# Mutating an antibody Fv against a Hymenobacter DM13 protein

The target is a DM13 domain-containing protein from Hymenobacter. Its site is a patch of loops, strands and helix, and the binder is an antibody Fv.

Target sequence: MPQLLKYLPLLGLLAAGSTACSSHDDAADPQPAAVTDPATLTTLKTGSVVAQGGTSSKGTLLVARNAAGKELVRLNPDFMTEFHTGSVAIYLARSADQIRVQRAANPANVLKVGVITQNGLQDLVYEGSHAGFTHVVLYCEAAQYNFGAAELK

Starting binder: VH: EVKLVESGGGLVKPGGSLKLSCAASGFTFSLSAFSWVRQTPEKRLEWVVSILSLGGKIYLDSVKGRFTVSRDNARNILYLQMTSLRSEDTAMYFCARLLYIKEDNVLVMDVWGAGTSVTVSS VL: DVLMTQTPLSLPVSLGDQASISCRSSQTLEDEDGGLWLDWFLQKPGQSPKLLIYKGSNRFSGVPDRFSGSGSGTDFTLKISRVEAEDLGVYYCFQSADIPRTFGGGTKLEIK

Predicted complex (target, then binder):
């Protein structure tokens, strides 16, 4: 059985196209999964958002593994960033430097975890591992600019 | 009608200061992003700074530390505070709205003011 | 910084001619999804710049279809299929792929 058939209902929920800092209609990007409840997560790393570029970005997040063994980034209820200039991509990265610069130097320097359009509690399940990454970075594609970063500890 | 009107330009000696204003009307200012762009006497255009709706700011390196962009959302005015002015800062200064085009995921400078002139000369 | 080089610096034409303006960047303006982060502006005498083309090839609202943009990577072209008097002025390319954002040096379209 191809793995694709197991994901058809989820793919049917994905909206077409990627959107930058304004909406969450994303067909090609990772998207948030439902929040895991009860809290069955194994916490791997934590971080606090430091705003970049004078944005109002703040709050806390963690990297965790769910019961299925997949990794995710949880944005905690105190998490906030700017959405009036579009959606925000969430990256794992090897530094807090501009995502565009890190990605251009080597695509392996960054891993896109998901795209968000709202603040607060969300889980972003991704393929791969946080190993080798030191930061979670908030990035607006339309502005080509970081909105904030959290060092993983 | 979307409209931007710059003011506050003038003649100033090197090392001096000016504060430029950009009065906006015809759209929701508090939800918008903006750029300042300058045009030299040689007609070269130079992007100076952008400011996002929640106050995120991205500066040209040569003006960083000398220029401060700000916005007054209550009055619909964008400002550029310039200090430590140099002869190289002599230009016509435009403010421009950054319009988000959702379908193409891009910010574009769709509306420009007429500009205000700044001359830095001893 | 991304250097933007426009050619020619001056382009004399007769009304009704086709015109072609080149813009080259020192780094690719194409993102990993194929998006082209290049815009074209026209500045008519005594006016501020006006947006013509964005993201390589998209005509902005109200721009006549005689204007077309094309290109990829580092090499971009603006074409005007039949030049009219209101098309005269200076054309600038502009990149938003990198910080600082940068403009080309301009191409003056003028009557010969």
């Amino acid at each position: 059985m191809p793995q694709l058939l197991k994901y058809l209902p989820l793919l049917g929920l994905l909206a077409a196209g990627s959107t930058a800092c304004s909406s969450h209609d994303d067909a090609a990007d990772p998207q948030p999964a439902a929040v895991t409840d009860p809290a069955t997560l194994t916490t791997l790393k934590t971080g606090s958002v430091v705003a970049q570029g004078g944005t109002s970005s703040k709050g806390t997040l963690l990297v965790a593994r769910n019961a299925a063994g997949k990794e995710l980034v949880r944005l905690n209820p105190d998490f906030m960033t700017e959405f009036h200039t579009g959606s925000v991509a969430i990256y794992l990265a090897r530094s807090a430097d501009q995502i565009r610069v890190q990605r251009a130097a080597n695509p392996a320097n960054v891993l896109k975890v998901g795209v968000i359009t709202q603040n607060g509690l969300q889980d972003l399940v991704y393929e791969g591992s946080h190993a080798g990454f030191t930061h979670v970075v908030l990035y607006c594609e339309a502005a080509q600019y970081n909105f904030g970063a959290a060092e993983l500890k | 009608e979307v409209k931007l009107v710059e003011s506050g330009g003038g003649l100033v000696k090197p090392g001096g200061s000016l504060k430029l204003s950009c009065a906006a009307s015809g759209f929701t200012f508090s939800l918008s992003a903006f750029s300042w762009v300058r045009q030299t006497p040689e007609k070269r255009l130079e992007w100076v700074v952008s400011i996002l709706s929640l106050g995120g700011k991205i500066y040209l390196d040569s003006v960083k530390g000398r220029f401060t962009v700000s916005r007054d959302n209550a009055r619909n005015i964008l400002y550029l505070q310039m200090t430590s002015l140099r002869s190289e800062d002599t230009a016509m200064y435009f403010c421009a709205r950054l319009l988000y085009i959702k379908e193409d995921n891009v910010l574009v400078m769709d509306v420009w003011g007429a500009g205000t002139s700044v001359t830095v000369s001893s | 910084d991304v250097l933007m080089t426009q050619t020619p610096l001056s382009l004399p034409v007769s009304l009704g001619d086709q015109a072609s303006i080149s813009c080259r960047s020192s780094q690719t303006l194409e993102d990993e999804d194929g998006g082209l982060w290049l815009d074209w502006f026209l500045q008519k005498p005594g006016q501020s710049p006006k947006l013509l083309i964005y993201k390589g090839s998209n005509r902005f609202s109200g721009v006549p279809d005689r204007f077309s943009g094309s290109g990829s990577g580092t090499d971009f072209t603006l074409k005007i299929s039949r030049v009219e008097a209101e098309d005269l002025g200076v054309y600038y390319c502009f990149q938003s792929a990198d910080i600082p954002r940068t403009f080309g040096g301009g191409t003056k379209l003028e009557i010969k």

Numbering is sequential along each chain. Binder residues are marked heavy or light, and all others belong to the target. The site includes loop residues Gly53, Glu82, His84 and Glu141 to Ala143, strand residues Gln144, Tyr145 and Phe147, and helical Arg100 and Arg103. All structures and effects on binding are computed estimates, not measurements.

## 1. Heavy L54K

Introduced into the starting binder, heavy L54K gives a greatly improved predicted affinity. In CDR-H2, the leucine lies against Glu82 and His84, whereas the lysine keeps only Glu82. A positive charge plausibly suits this acidic neighbor, although no salt bridge appears. As the pose shifts, heavy Leu52 trades Thr85 for Tyr145, light Ile99 reaches Gln98, and light Arg101 gains a hydrogen bond to the Gln144 backbone. This design becomes the running best.

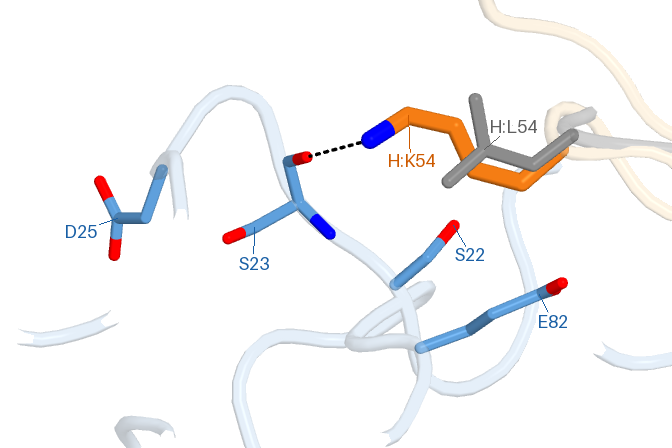
Heavy L54K near Glu82 and Asp25, with the old side chain gray, the new one orange and target residues blue. The close-ups each come from a single predicted structure, whose polar contacts are dashed; the text counts only contacts that most of the models share.

## 2. Heavy L98F

With heavy L98F, predicted binding comes out much weaker than for the running best. Neither side chain at this CDR-H3 position has a stable target contact, so the ring may act by disturbing the loop's base. Despite new contacts elsewhere, the shifted pose loses those of light Ile99 with Gln98 and light Arg101 with Gln144.

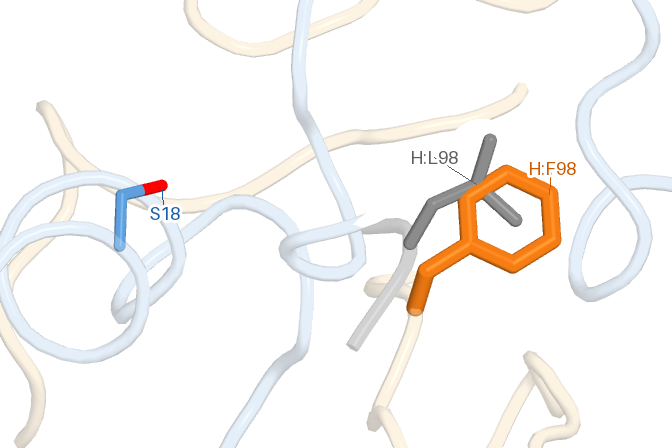
Heavy L98F, shown with target Ser18.

## 3. Heavy K54A

When heavy K54A is introduced into the running best, modelled binding declines sharply. Alanine still touches Glu82, but hydrogen bonds from heavy Ser53 to His84 and light Arg101 to Gln144 disappear. Both leucine and alanine fall well short of lysine, suggesting that charge matters more here than simple contact.

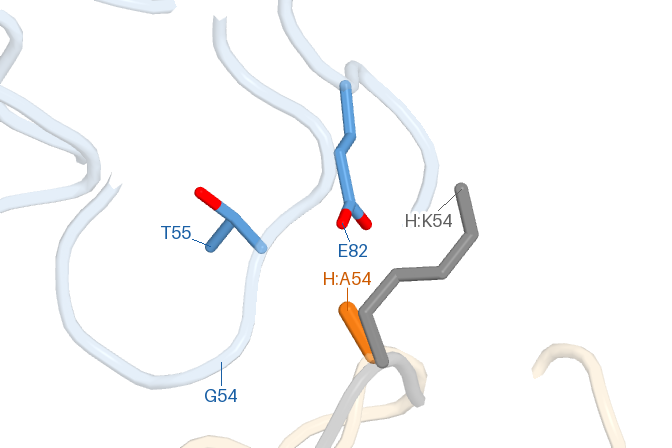
Heavy K54A with target Gly54, Thr55 and Glu82.

## 4. Heavy Y100T

For heavy Y100T, predicted binding is steady. Tyrosine rests on Thr85 and Ala142, while the shorter threonine reaches only Thr85. The CDR-H3 ring seems dispensable, but the mutation brings no clear gain and is not kept.

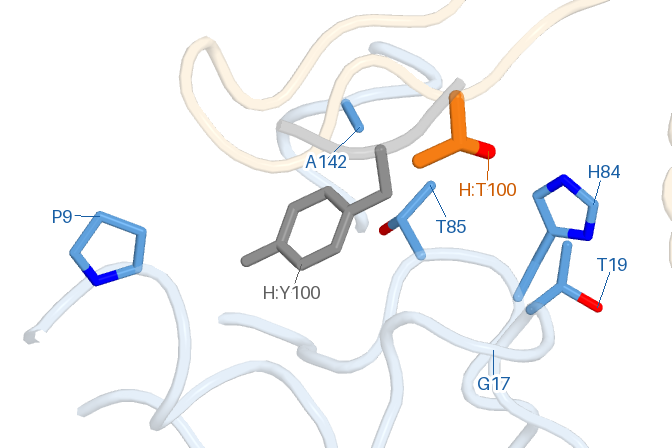
Heavy Y100T with target His84, Thr85 and Ala142.

## 5. Heavy V106F

Carrying heavy V106F, the binder is expected to bind far worse than the running best. Both residues only graze Ala142, so the added bulk supplies no new packing. The cost may come from the altered pose, which separates light Ile99 from Gln98 and breaks the hydrogen bond of light Arg101 to Gln144.

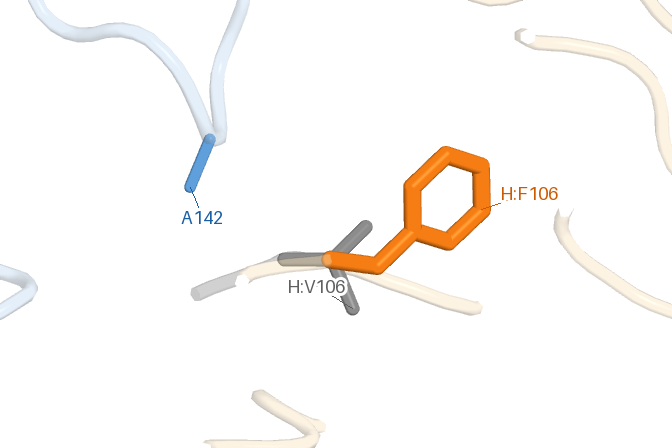
Heavy V106F beside target Ala142.

## 6. Heavy L52I

Heavy L52I gives a compromised predicted affinity. Leucine nestles among the rings of His84, Tyr145 and Phe147, but isoleucine holds none of these contacts. Since the two are similarly hydrophobic, branching nearer the backbone probably fits this aromatic patch less well.

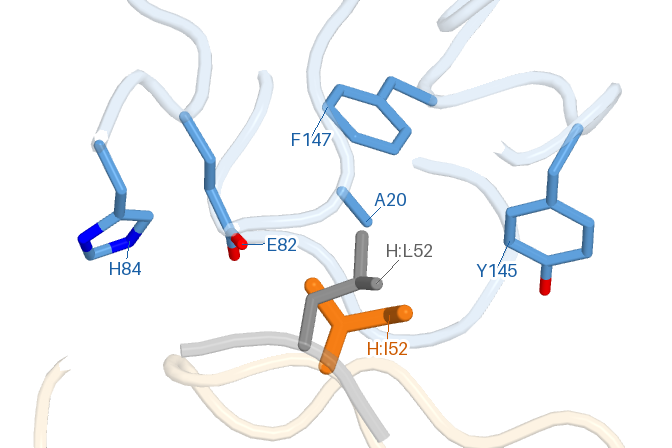
Heavy L52I with target His84, Tyr145 and Phe147.

## 7. Heavy N105D

With heavy N105D, computed binding comes out weaker than for the running best. Both side chains sit against Ala142 from CDR-H3. Aspartate preserves the shape but adds a negative charge, which may be unwelcome near Glu141.

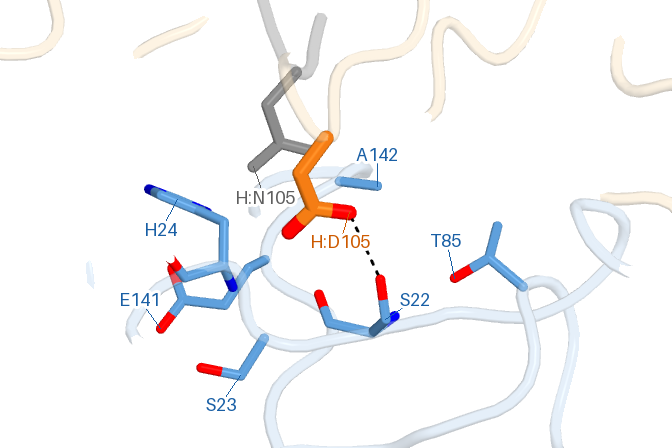
Heavy N105D with target Thr85, Glu141 and Ala142.

## 8. Heavy L99S

When heavy L99S is introduced, predicted binding holds steady. Leucine merely brushes Tyr7 and Ala15, and serine has no lasting contact, so there is apparently little to lose. The running best retains leucine.

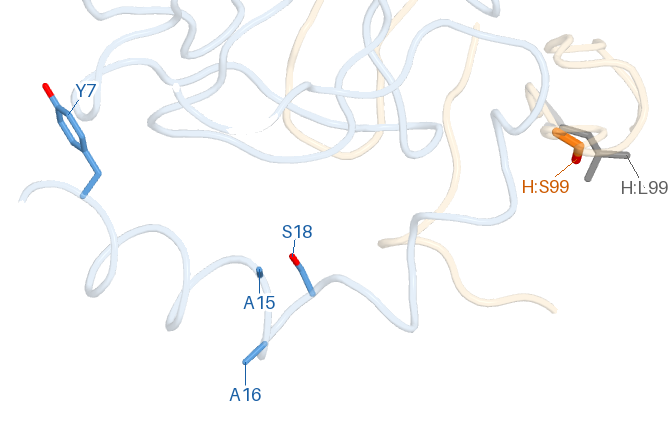
Heavy L99S with target Tyr7 and Ala15.

## 9. Heavy A33L, G56Q and Y100N with light L29V

For heavy A33L, G56Q and Y100N with light L29V, predicted binding is much lower. Beforehand, heavy Ala33 skims His84, heavy Gly56 borders Gly53 to Thr55, heavy Tyr100 contacts Thr85 and Ala142, and light Leu29 grazes Arg100. The variant has no reliable pose. Enlarging two small residues could crowd the interface, but no single mutation can be blamed.

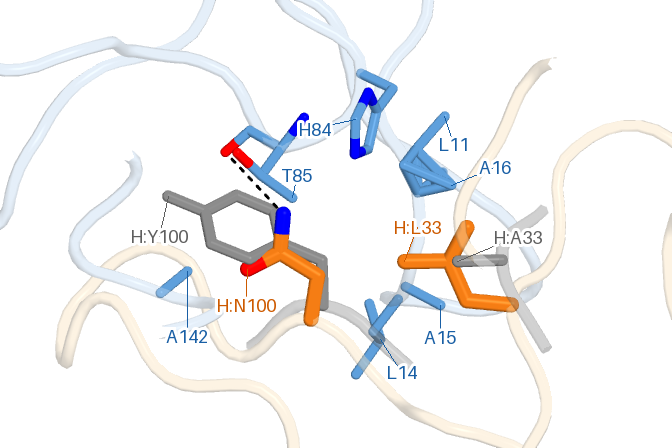
Heavy Y100N and A33L with target His84, Thr85 and Ala142.

## 10. Heavy L52Y

Carrying heavy L52Y, the binder is predicted to bind worse than the running best. Tyrosine keeps Tyr145 but exchanges His84 and Phe147 for Ala20 and Ala143, and heavy Ser53 loses its hydrogen bond to His84. Like isoleucine, it seems unable to span the three rings as leucine does.

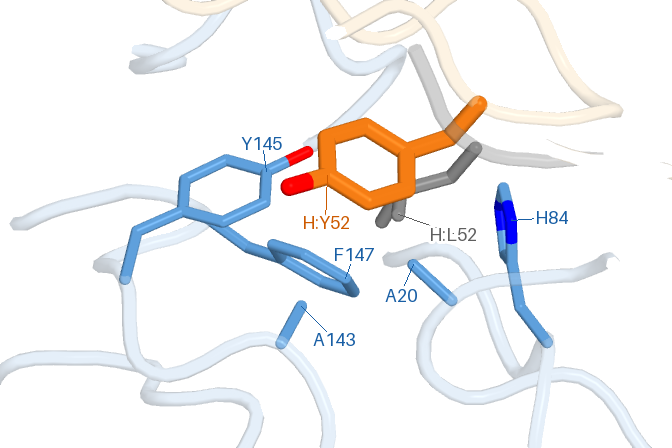
Heavy L52Y with target His84, Ala143, Tyr145 and Phe147.

## 11. Light R101Q

Introduced into the binder, light R101Q severely compromises predicted affinity. This CDR-L3 arginine lies along Gln144 and hydrogen bonds to the backbone of Ala143 and Gln144. The shorter, neutral glutamine may not reach these partners, although its pose is too uncertain to tell.

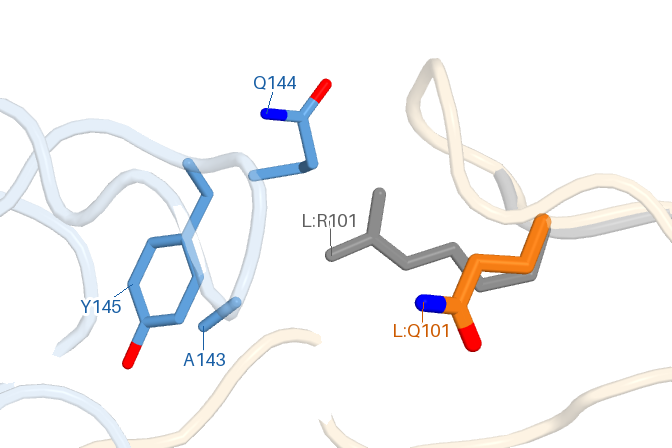
Light R101Q, overlaid on the earlier pose, with target Ala143, Gln144 and Tyr145.

## 12. Heavy L31A

With heavy L31A, modelled binding comes out stronger than for the running best. Both side chains at this CDR-H1 position make only glancing contact with His84. The pose shifts, but the contacts do not explain the gain. The mutation joins heavy L54K in the running best.

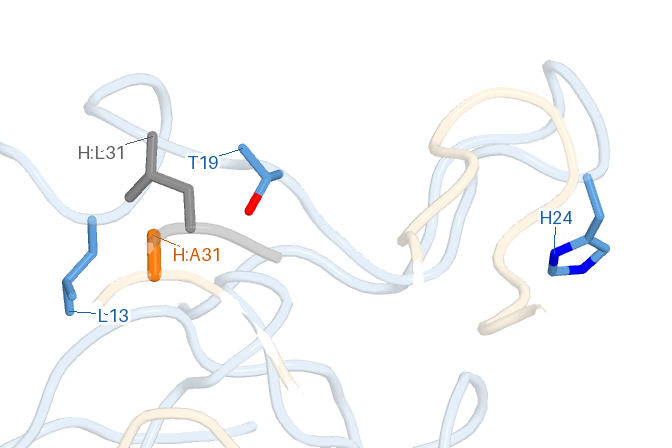
Heavy L31A with target Leu13, Thr19 and His24.

## 13. Heavy N105L

When heavy N105L is introduced, predicted binding declines steeply. Asparagine fits against Ser23 and Ala142, whereas leucine only skims Ala20, Cys21, Glu141 and Ala142. Together with the aspartate result, this suggests a preference for a polar but neutral side chain.

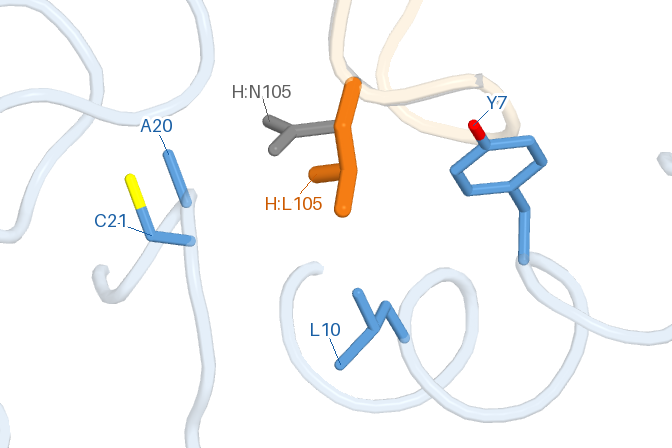
Heavy N105L with target Ala20 and Cys21.

## 14. Heavy L52N, G55A and N105H with light E30R

For heavy L52N, G55A and N105H with light E30R, computed binding is far lower, and no dependable pose emerges. In the running best, heavy Gly55 lightly touches Gly54 and Glu82, and light Glu30 brushes Arg100. Losing the packing of heavy Leu52 or heavy Asn105, or placing a positive charge near Arg100, could each contribute, but the effects cannot be separated.

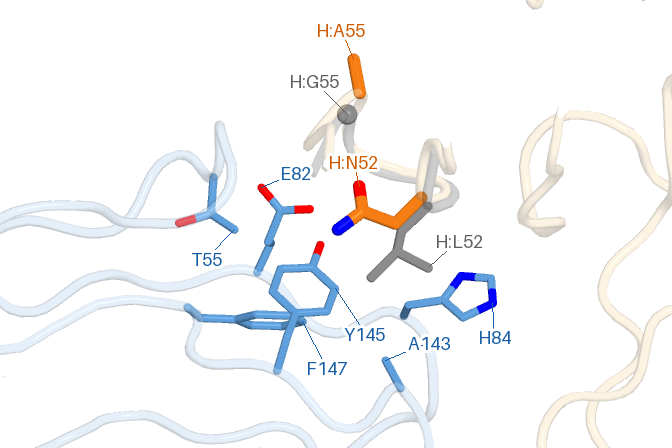
Heavy L52N and G55A, overlaid on the earlier pose, with target Glu82, His84, Tyr145 and Phe147.

## 15. Light R101Y

Carrying light R101Y, the binder is expected to bind worse than the running best. Tyrosine preserves the hydrogen bond to the Ala143 backbone, but heavy Leu52 loses contact with Tyr145. The retained bond may explain why the penalty is milder than with glutamine.

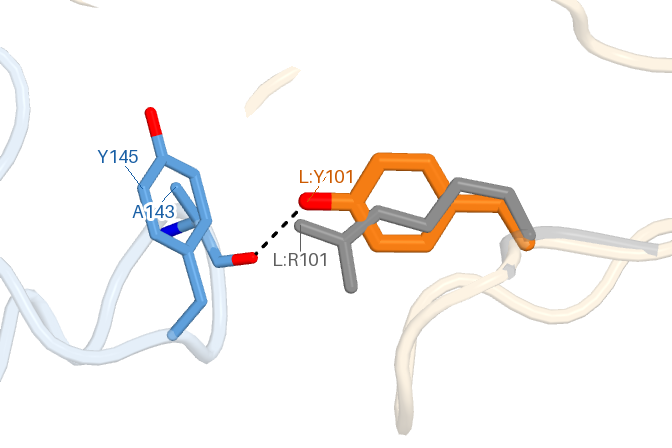
Light R101Y with target Ala143 and Tyr145.

## 16. Light I99R

Light I99R gives a heavily compromised predicted affinity. The CDR-L3 isoleucine rests against Gln98 and Tyr145, while the arginine variant cannot be placed reliably. A long, charged side chain probably suits this packing role poorly.

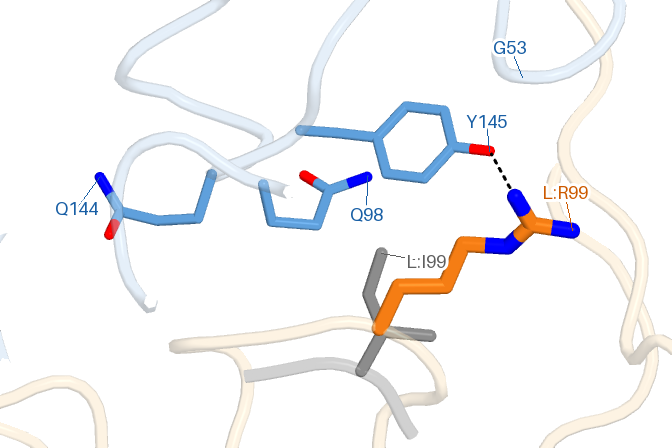
Light I99R with target Gln98, Gln144 and Tyr145.

## 17. Heavy D104Y with light W37R, G56A and R101Y

With heavy D104Y and light W37R, G56A and R101Y, predicted binding comes out stronger than for the running best, and all four are kept. In CDR-L1, light Trp37 lies against Ala142 and Gln144. Its arginine replacement keeps Gln144 and hydrogen bonds to the backbone of Glu141 and Ala142. Light Tyr101 maintains the bond to Ala143, while heavy position 104 and light position 56 have no stable target contact before or after. Light Glu32 gains a hydrogen bond to Tyr139 but approaches the like-charged Glu141, and heavy Leu52 loses Tyr145.

The new backbone bonds are a plausible source of the gain, though light W37R is never tested alone. Since light R101Y is unfavorable by itself, its companions evidently offset or alter its effect.

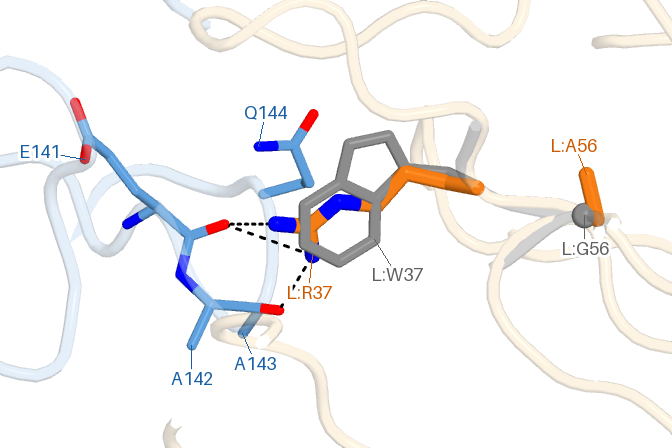
Light W37R and G56A with target Glu141 to Gln144.

## What the predictions favor

The best overall is design 17, which carries heavy L31A, L54K and D104Y with light W37R, G56A and R101Y. It is predicted to bind far better than the start, with a confidently modelled interface.

Final binder: VH: EVKLVESGGGLVKPGGSLKLSCAASGFTFSASAFSWVRQTPEKRLEWVVSILSKGGKIYLDSVKGRFTVSRDNARNILYLQMTSLRSEDTAMYFCARLLYIKEYNVLVMDVWGAGTSVTVSS VL: DVLMTQTPLSLPVSLGDQASISCRSSQTLEDEDGGLRLDWFLQKPGQSPKLLIYKASNRFSGVPDRFSGSGSGTDFTLKISRVEAEDLGVYYCFQSADIPYTFGGGTKLEIK

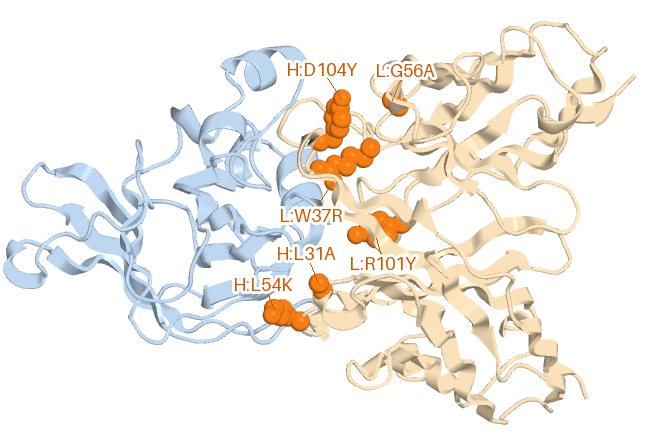
The final complex, with the target pale blue, the binder pale orange and side chains that differ from the start as orange spheres.

On the heavy chain, the predictions favor lysine at position 54 beside Glu82, leucine at 52 against His84 and Phe147, neutral asparagine at 105 on Ala142, and a small alanine at 31. Heavy positions 99 and 100 each tolerate a smaller polar residue.

On the light chain, they favor hydrophobic isoleucine at 99 against Gln98 and Tyr145, and long hydrogen bond donors at 37 and 101 facing the backbone from Glu141 to Ala143. The pairing of light Arg37 with light Tyr101 is supported only within the combined design. Acidic light Glu32 and light Asp98 complete the modelled interface through salt bridges to Arg103 and Arg100, respectively.

The predictions disfavor phenylalanine at heavy 98 or 106, reshaping heavy Leu52, a nonpolar residue at heavy 54, aspartate or leucine at heavy 105, arginine at light 99 and glutamine at light 101.